A binder for this site on an allophanate hydrolase C-terminal domain-containing protein from Actinomycetota faces a mixed surface. Nonpolar side chains on strands and helices lie among charged groups and exposed backbone, so covering the former must be reconciled with keeping the latter hydrogen-bonded or solvated.

Target sequence: MTRIFFNGQAMVGGPFHASVADALIGPVTTAPGYRFFSIRDVCPGLLPDPSVSTAIEGELYDITLDHLRDVILPGEPAELELGVIKLADGTACLSMLLARGELDRGVHQEITTYGGWRPYLATLGRTA

Starting minibinder: MKYTEQEKELALEAVKLKGPEAEKLFQKYLKEKDKKKKEKIRKKLRKKFGSSMDQYIEVFENN

Backbone model:
Amino acid sequence: MTRIFFNGQAMVGGPFHASVADALIGPVTTAPGYRFFSIRDVCPGLLPDPSVSTAIEGELYDITLDHLRDVILPGEPAELELGVIKLADGTACLSMLLARGELDRGVHQEITTYGGWRPYLATLGRTA
Amino acid sequence: MKYTEQEKELALEAVKLKGPEAEKLFQKYLKEKDKKKKEKIRKKLRKKFGSSMDQYIEVFENN
Repeated sequence: MTRIFFNGQAMVGGPFHASVADALIGPVTTAPGYRFFSIRDVCPGLLPDPSVSTAIEGELYDITLDHLRDVILPGEPAELELGVIKLADGTACLSMLLARGELDRGVHQEITTYGGWRPYLATLGRTA
Repeated sequence: MKYTEQEKELALEAVKLKGPEAEKLFQKYLKEKDKKKKEKIRKKLRKKFGSSMDQYIEVFENN
């Protein structure tokens, strides 16, 4: 079992939630120091950046390593890579992160000010 | 910046999920003492297994 932070399509109400629904612990927020990006308005990307004080909303899950390896990771987009993050409560978990070279491509809209995927989607008139 | 033992355990889990070649090379990186050889292994890890390998190294080395 491992703890993983989901901040996009796997969250409650999202298109991939069913595969992780039984593993939900609850809503959580990252520690300060994270930026947030929209990838084609399909899924978000989280980026650690110690120069900022912003934190991003998401959901914490407790899943098996086999499920992560065999189900979750194969379905993730090429722009994301698995990493380690800190949560607001001082604990750590796994999370998909925007791959370090992706920011330099300049094609992902920064959505940090919305504080989470659902608030951003609401500005587009979407729920998921 | 110091990383916790929890963070080190998570980084190692993430390396293991990349497969046995990644795990072997990561362990070789950690054991290597020569700075120039160590940097060559780091670049190989990044190229073969992605930029997240840099984060995992940072977690273990308390950069």

All structures and binding outcomes here were predicted, with no affinity measurements behind them.

The 63-residue binder met the target mainly through helices 1 and 4. On helix 1, binder Q6, E7 and L10 lay against the strands around target V84 and A92, while L17 reached target L68, R69 and L73. On helix 4, binder S51, S52, Q55 and Y56 made hydrogen bonds along target E81 to V84. Each trial introduced two binder mutations into the best design so far, called the reference.

## Trial 1: E7D and E58I

With E7D and E58I, the binder's predicted hold on the target loosened greatly. Binder E7 had packed against target V84, K86 and A92 while forming a salt bridge with K86. Aspartate, one methylene shorter, kept the bridge but lost the packing, and binder Q6 lost its contacts with target A92. Reach may therefore have mattered as well as charge, although position 58, without steady contact in either form, could also have contributed.

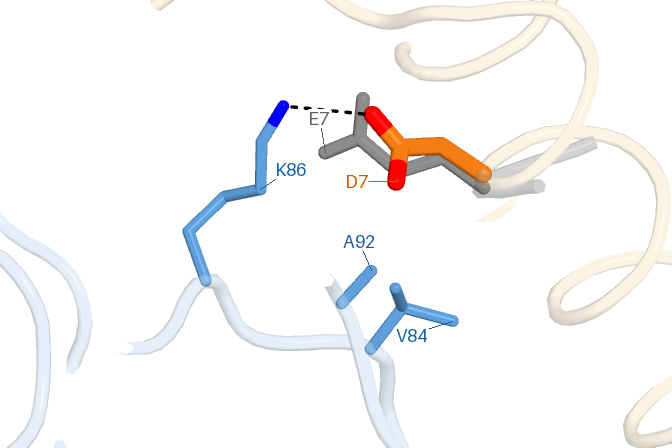
E7D near target V84, K86 and A92, with the old side chain gray, the new one orange and target residues blue. Throughout, dashed lines are the polar contacts of just the one model drawn; the text counts only contacts that most of the models share.

## Trial 2: E13L and Q27N

As a result of E13L and Q27N, predicted affinity was gained. Binder E13 had hydrogen-bonded to target T2, whereas leucine packed against both T2 and L65. This added nonpolar contact was the likelier cause, since position 27 had no steady target contact. Both mutations entered the reference.

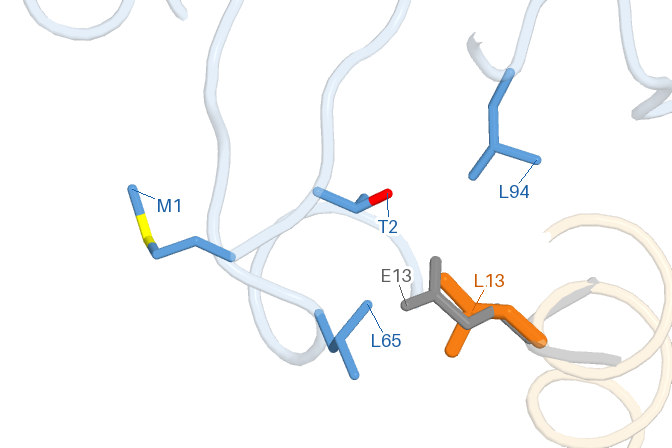
E13L beside target T2, L65 and L94.

## Trial 3: M1S and L10E

M1S and L10E made the design a looser binder than the reference in the prediction. Binder L10 had rested on target V84, A92, C93 and L94. Glutamate lost L94 and brought a carboxylate to a largely nonpolar patch, where shedding water was probably costly. Binder M1 had only grazed target P50. The reference was kept.

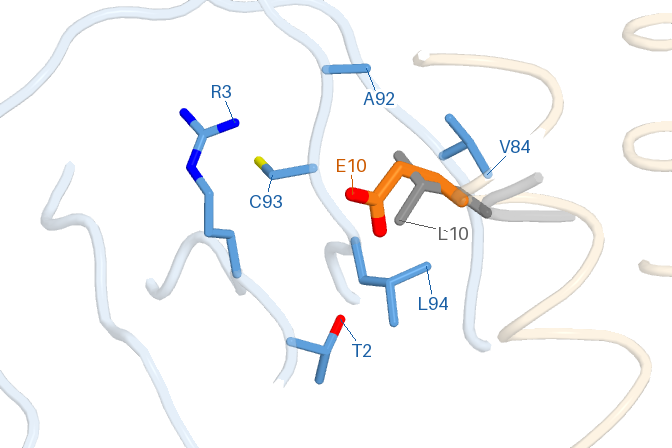
L10E among target V84, A92, C93 and L94.

## Trial 4: M1Q and S51Y

With M1Q and S51Y, the modelled hold loosened. Position 1 again gave up only a marginal contact. Tyrosine 51 packed on target R100 and bonded to E81 through its backbone, but serine's side-chain bond to E81 was gone. So was a salt bridge that binder E58 made to target R100 in this reference. The ring may have disturbed these polar pairings.

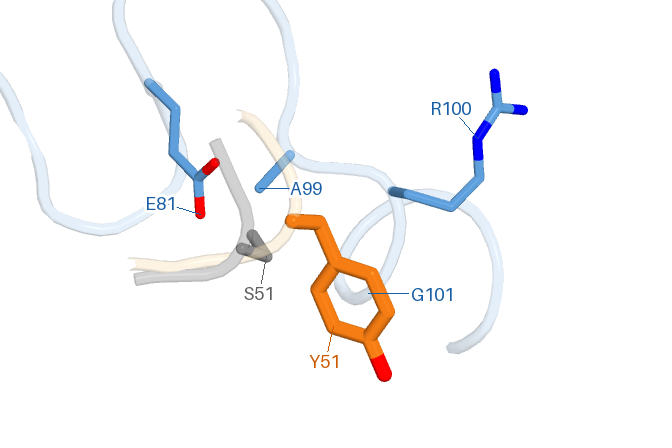
S51Y near target E81, A99, R100 and G101.

## Trial 5: S52K and E58D

Much predicted affinity was lost as a result of S52K and E58D. Lysine 52 retained serine's contacts with target E81, added packing on L97 and bonded to the backbone of L98. The shorter aspartate at 58, however, no longer reached target R100, and binder E7 and Y56 lost packing on target V84 and L82, respectively. The new contacts evidently did not compensate, though neither mutation could be singled out.

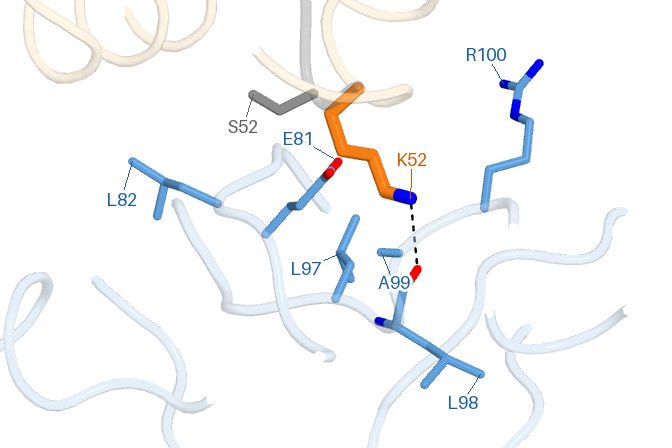
S52K beside target E81, L97 and L98.

## Trial 6: K18A and V59I

K18A and V59I gave a binder predicted to be tighter than the reference. Isoleucine 59, one carbon larger than valine, reached target V84, while position 18 had no steady contact either way. Binder A14 also packed on target L82, and binder S51 gained hydrogen bonds to target E81 and R100. Fuller coverage of V84 plausibly helped seat the binder. Both mutations were carried forward.

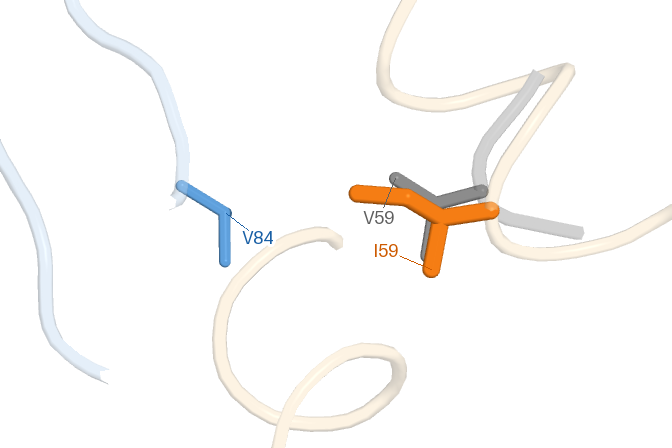
V59I next to target V84.

## Trial 7: L13F and E58L

With L13F and E58L, the computed hold loosened sharply. Phenylalanine 13 added target L94 to leucine's contacts with T2 and L65, but binder A14 lost its packing on target L82, perhaps displaced by the neighbouring ring. Leucine 58 could not form glutamate's salt bridge to target R100. Either change could have been responsible, and the reference stood.

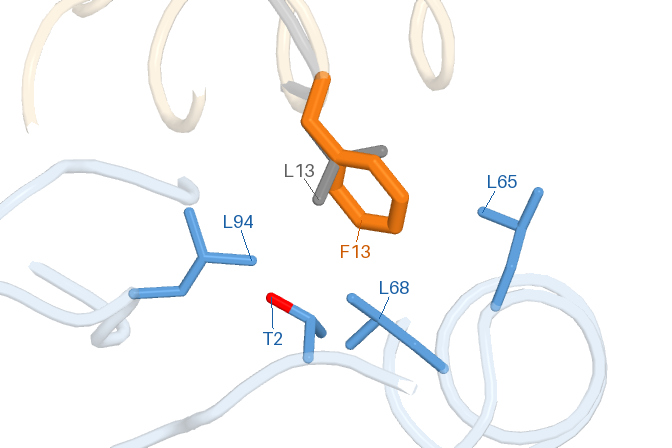
L13F against target T2, L65 and L94.

## Trial 8: A14G and L17H

As a result of A14G and L17H, affinity was predicted to fall. Without alanine's methyl group, position 14 scarcely met target L82, and glycine also tends to destabilize helices. Histidine 17 touched target R69 and L73 in addition to L68, but placed a polar ring among leucines. Binder E7 and E58 both lost their salt bridges, suggesting a wider shift in fit.

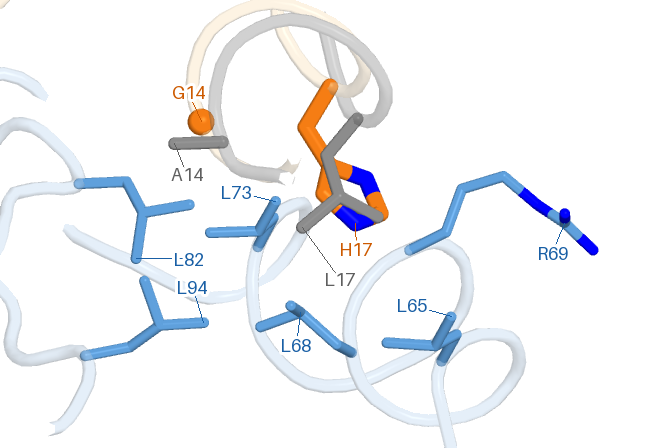
A14G and L17H facing target L68, R69, L73 and L82.

## Trial 9: S51E and F60M

Relative to the reference, S51E and F60M made a tighter binder in the model. Glutamate 51 gave up serine's side-chain bond to target E81 but kept the backbone one. It packed on target A99 and R100 and hydrogen-bonded to the backbone of both R100 and G101. A carboxylate is a good acceptor for backbone NH groups, which may explain the gain despite the loss of binder E58's salt bridge. Position 60 had no steady contact. Both mutations joined the reference.

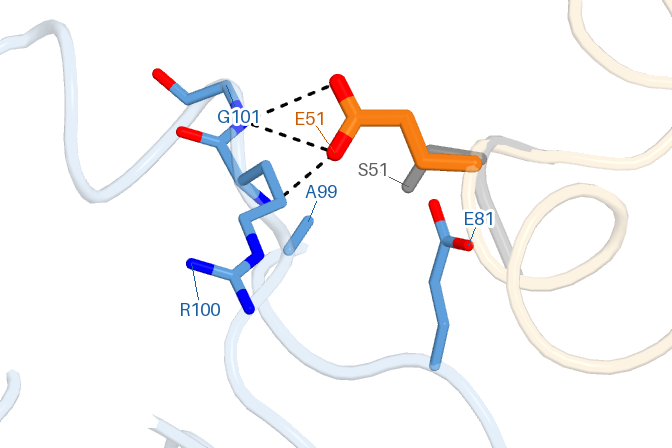
S51E beside target E81, A99, R100 and G101.

## Trial 10: L10A and E51R

With L10A and E51R, the predicted hold became far looser. Alanine 10 touched only target V84, leaving A92, C93 and L94 uncovered. Arginine 51 still packed on target R100 but lost all of glutamate's hydrogen bonds and brought like charges together. Both helices had lost contacts, so the cost could not be divided between them.

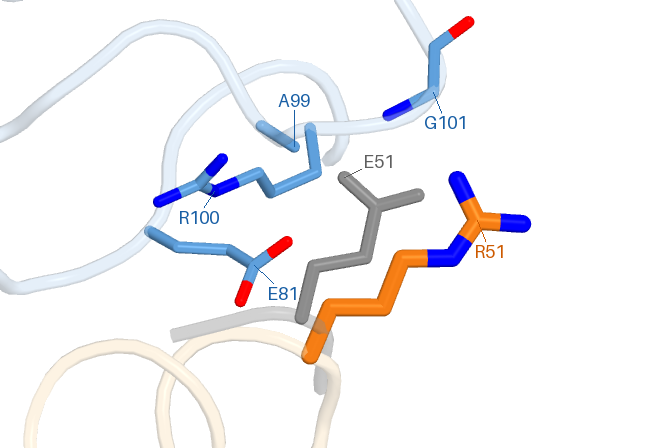
E51R near target E81, A99, R100 and G101.

## Trial 11: L10Q and Y56N

Computed affinity was lost as a result of L10Q and Y56N. Glutamine 10, like glutamate earlier, kept target V84, A92 and C93 but missed L94, suggesting that removing the charge was not enough to suit this patch. Asparagine 56 lost tyrosine's hydrogen bond to the backbone of target L82, probably for lack of reach.

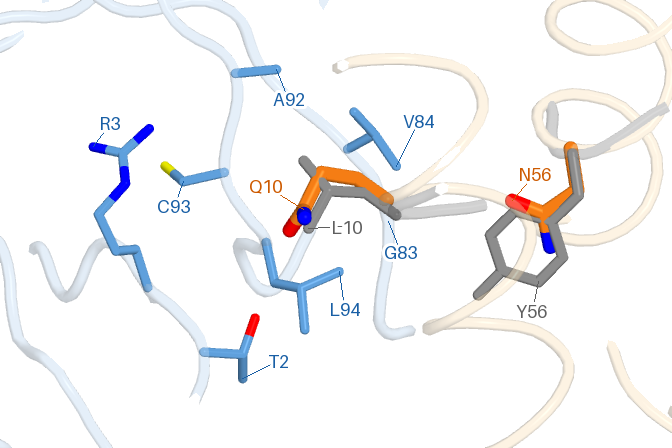
L10Q and Y56N around target G83, V84, A92, C93 and L94.

## Trial 12: E7I and G50H

E7I and G50H made a binder predicted to be far looser than the reference, and the complex could not be modelled reliably. Isoleucine 7 necessarily removed the charge that had paired with target K86. Histidine 50 replaced a loop glycine that had just brushed target E81, possibly crowding the approach to helix 4. Without a trustworthy structure, these explanations remained tentative.

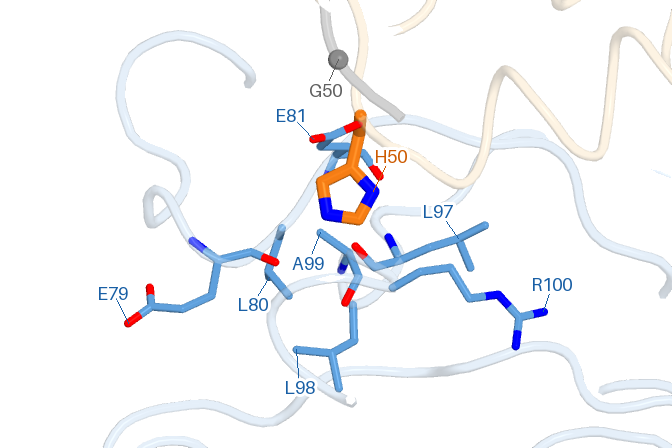
G50H laid onto the reference pose, near target E79, L80, E81 and R100.

## Trial 13: K2R and L13R

With K2R and L13R, the modelled hold was essentially unchanged. Arginine 13 preserved leucine's packing on target T2 and L65 and added a hydrogen bond to T2. Its hydrocarbon stem could presumably stand in for leucine while the charged tip stayed solvated. Binder position 2 made no steady contact, and the reference was retained.

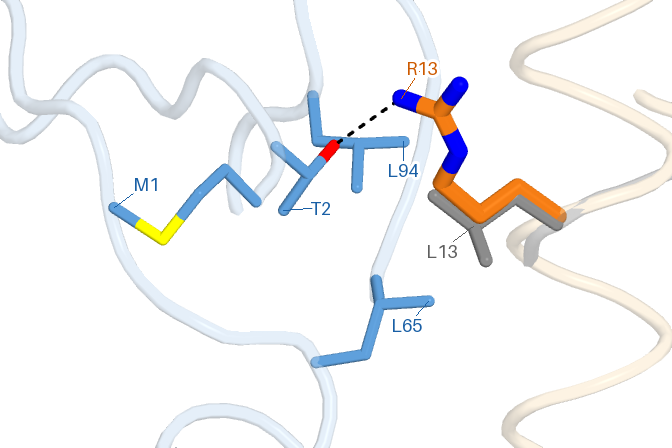
L13R beside target T2 and L65.

## Trial 14: F26Y and I59V

As a result of F26Y and I59V, predicted affinity declined. Returning to valine at 59 removed the contact with target V84, while position 26 had no steady contact in either form. This mirrored trial 6 and strengthened the case for isoleucine's extra carbon, although F26Y might have affected the binder's own fold.

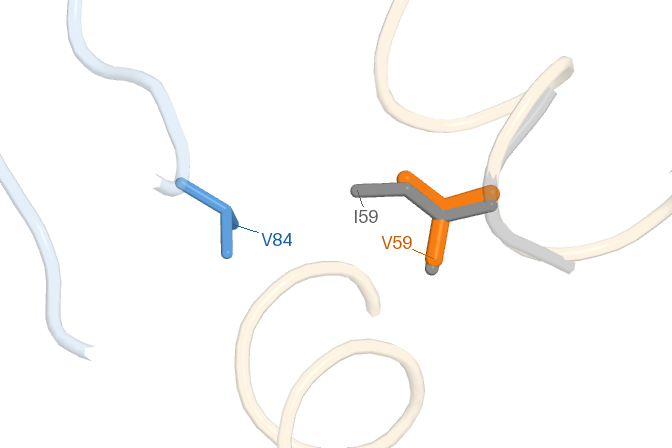
I59V next to target V84.

## Trial 15: L10S and G50K

L10S and G50K yielded a looser predicted binder than the reference. Serine 10, like alanine, retained only target V84 out of leucine's partners. Lysine 50 packed on target E81, which glycine had hardly touched, but formed no salt bridge. That addition apparently did not repay the loss of nonpolar contact.

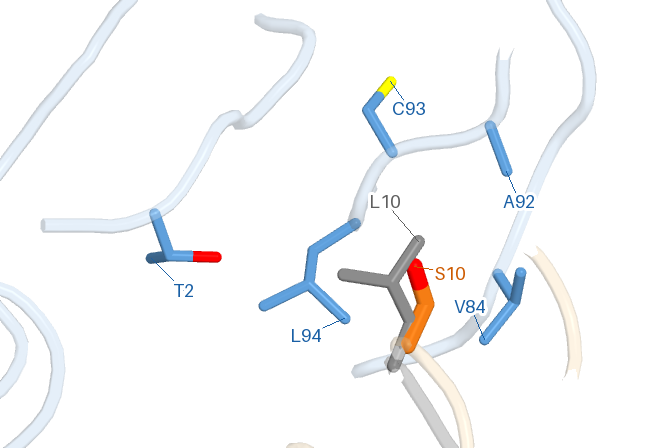
L10S facing target V84, A92, C93 and L94.

## Trial 16: E7W and L10I

With E7W and L10I, the computed hold weakened greatly. Tryptophan 7 kept glutamate's packing partners and added target I85, but forfeited the salt bridge to K86. Isoleucine 10 touched the same target residues as leucine. The missing charge pair was the most visible explanation, though isoleucine's branching near the backbone may also have fitted the helix less well.

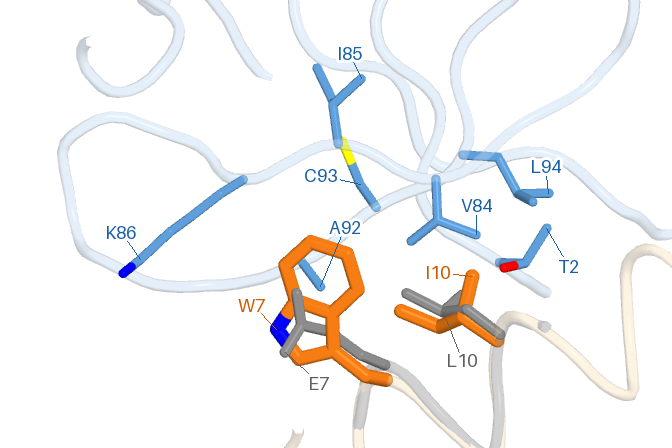
E7W and L10I against target V84, I85, K86, A92, C93 and L94.

## Trial 17: Q6S and E51W

Predicted affinity was neither gained nor lost as a result of Q6S and E51W. Serine 6 lost glutamine's bond to the backbone of target A92 and most of its packing there. Tryptophan 51 kept the backbone bond to target E81 and lay against R100 and G101 without bonding to them. Its broad ring may have offset the lost hydrogen bonds, so bulk alone seemed not to explain the earlier tyrosine result. The reference remained.

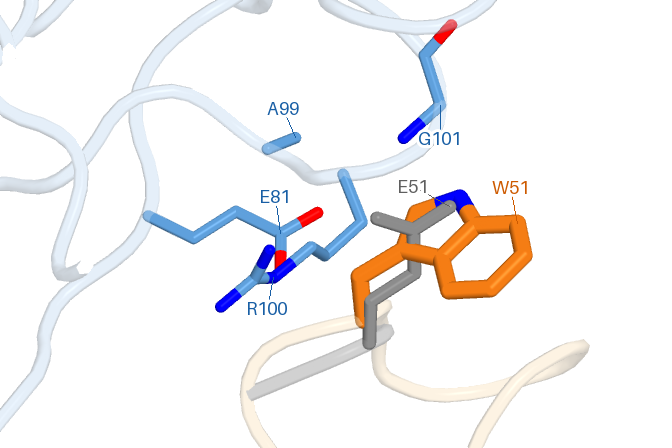
E51W near target E81, R100 and G101.

## Trial 18: L13I and L17K

Compared with the reference, L13I and L17K made a much looser binder in the prediction. Isoleucine 13 only skimmed target T2, L65 and L94. Lysine 17 added target L65, L73 and L82 to leucine's contacts with L68 and R69, and bonded to the backbone of L65. It also placed a positive charge among leucines and close to target R69, which probably undercut that wider contact.

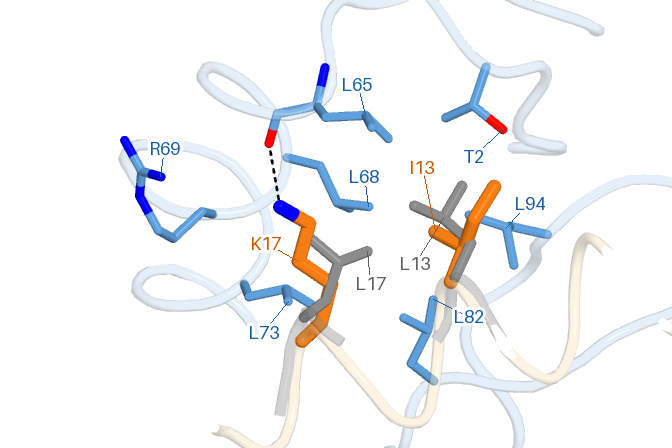
L13I and L17K near target T2, L65, L68, R69, L73 and L82.

## Trial 19: L13E and Q55N

With L13E and Q55N, the predicted hold loosened. Glutamate 13 hydrogen-bonded to target T2 and touched L65, but lost leucine's packing on T2, consistent with trial 2. Binder Q55 had packed on target V84 and bonded to its backbone. The shorter asparagine did neither and merely grazed target L97. Both changes may have contributed.

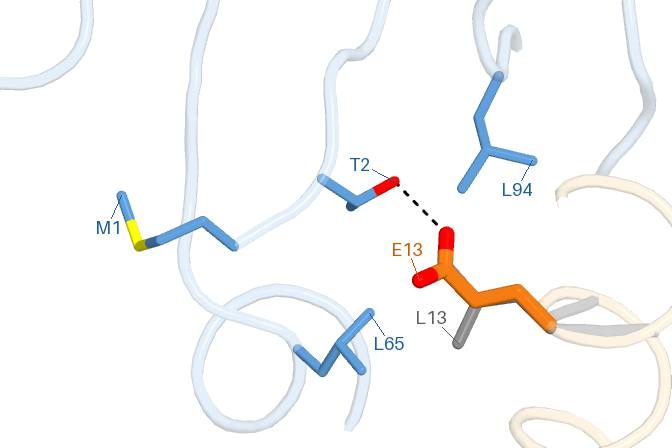
L13E beside target T2 and L65.

## What the predictions favored

The best design was the reference established in trial 9, carrying E13L, K18A, Q27N, S51E, V59I and F60M. It was predicted to bind far better than the starting design, with a confidently modelled interface.

Final sequence: MKYTEQEKELALLAVKLAGPEAEKLFNKYLKEKDKKKKEKIRKKLRKKFGESMDQYIEIMENN

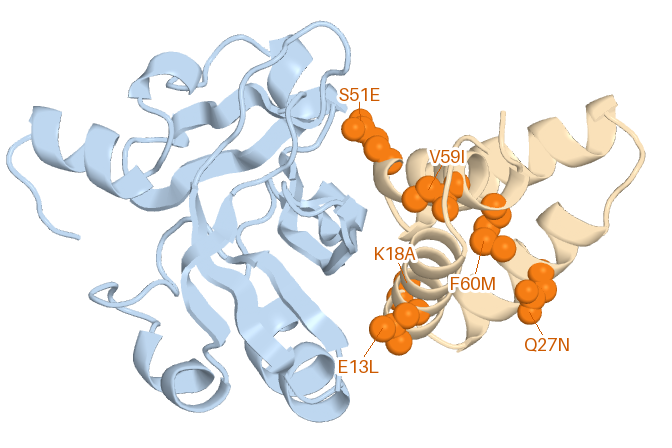
The final complex, with the target pale blue, the binder pale orange and side chains that differ from the start shown as orange spheres.

Because mutations came in pairs, each positional preference was an inference. On helix 1, the predictions favored glutamate at 7, which both packed and paired with target K86, and leucine at 10, covering target V84, A92, C93 and L94. Position 13 suited leucine or arginine lying across target T2 and L65. Binder A14 and L17 supplied uncharged contact with target L82 and L68, while Q6 appeared more replaceable.

On helix 4, the predictions favored glutamate at 51 against the backbone of target R100 and G101, with tryptophan tolerated, and serine at 52 beside target E81. Binder Q55 and Y56 had the length to bond to the backbone of target V84 and L82, and I59 added packing on V84.

They disfavored small or polar residues at 10, shortened side chains at 7, 55, 56 and 59, loss of the charge at 7, and positive charges at 17 or 51 near the target's arginines. Every variant that replaced binder E58 or G50 also fared worse, although neither residue made steady contact in the final complex. Extra contacts alone were a poor guide, and the favored side chains matched the neighbouring target surface in both reach and polarity.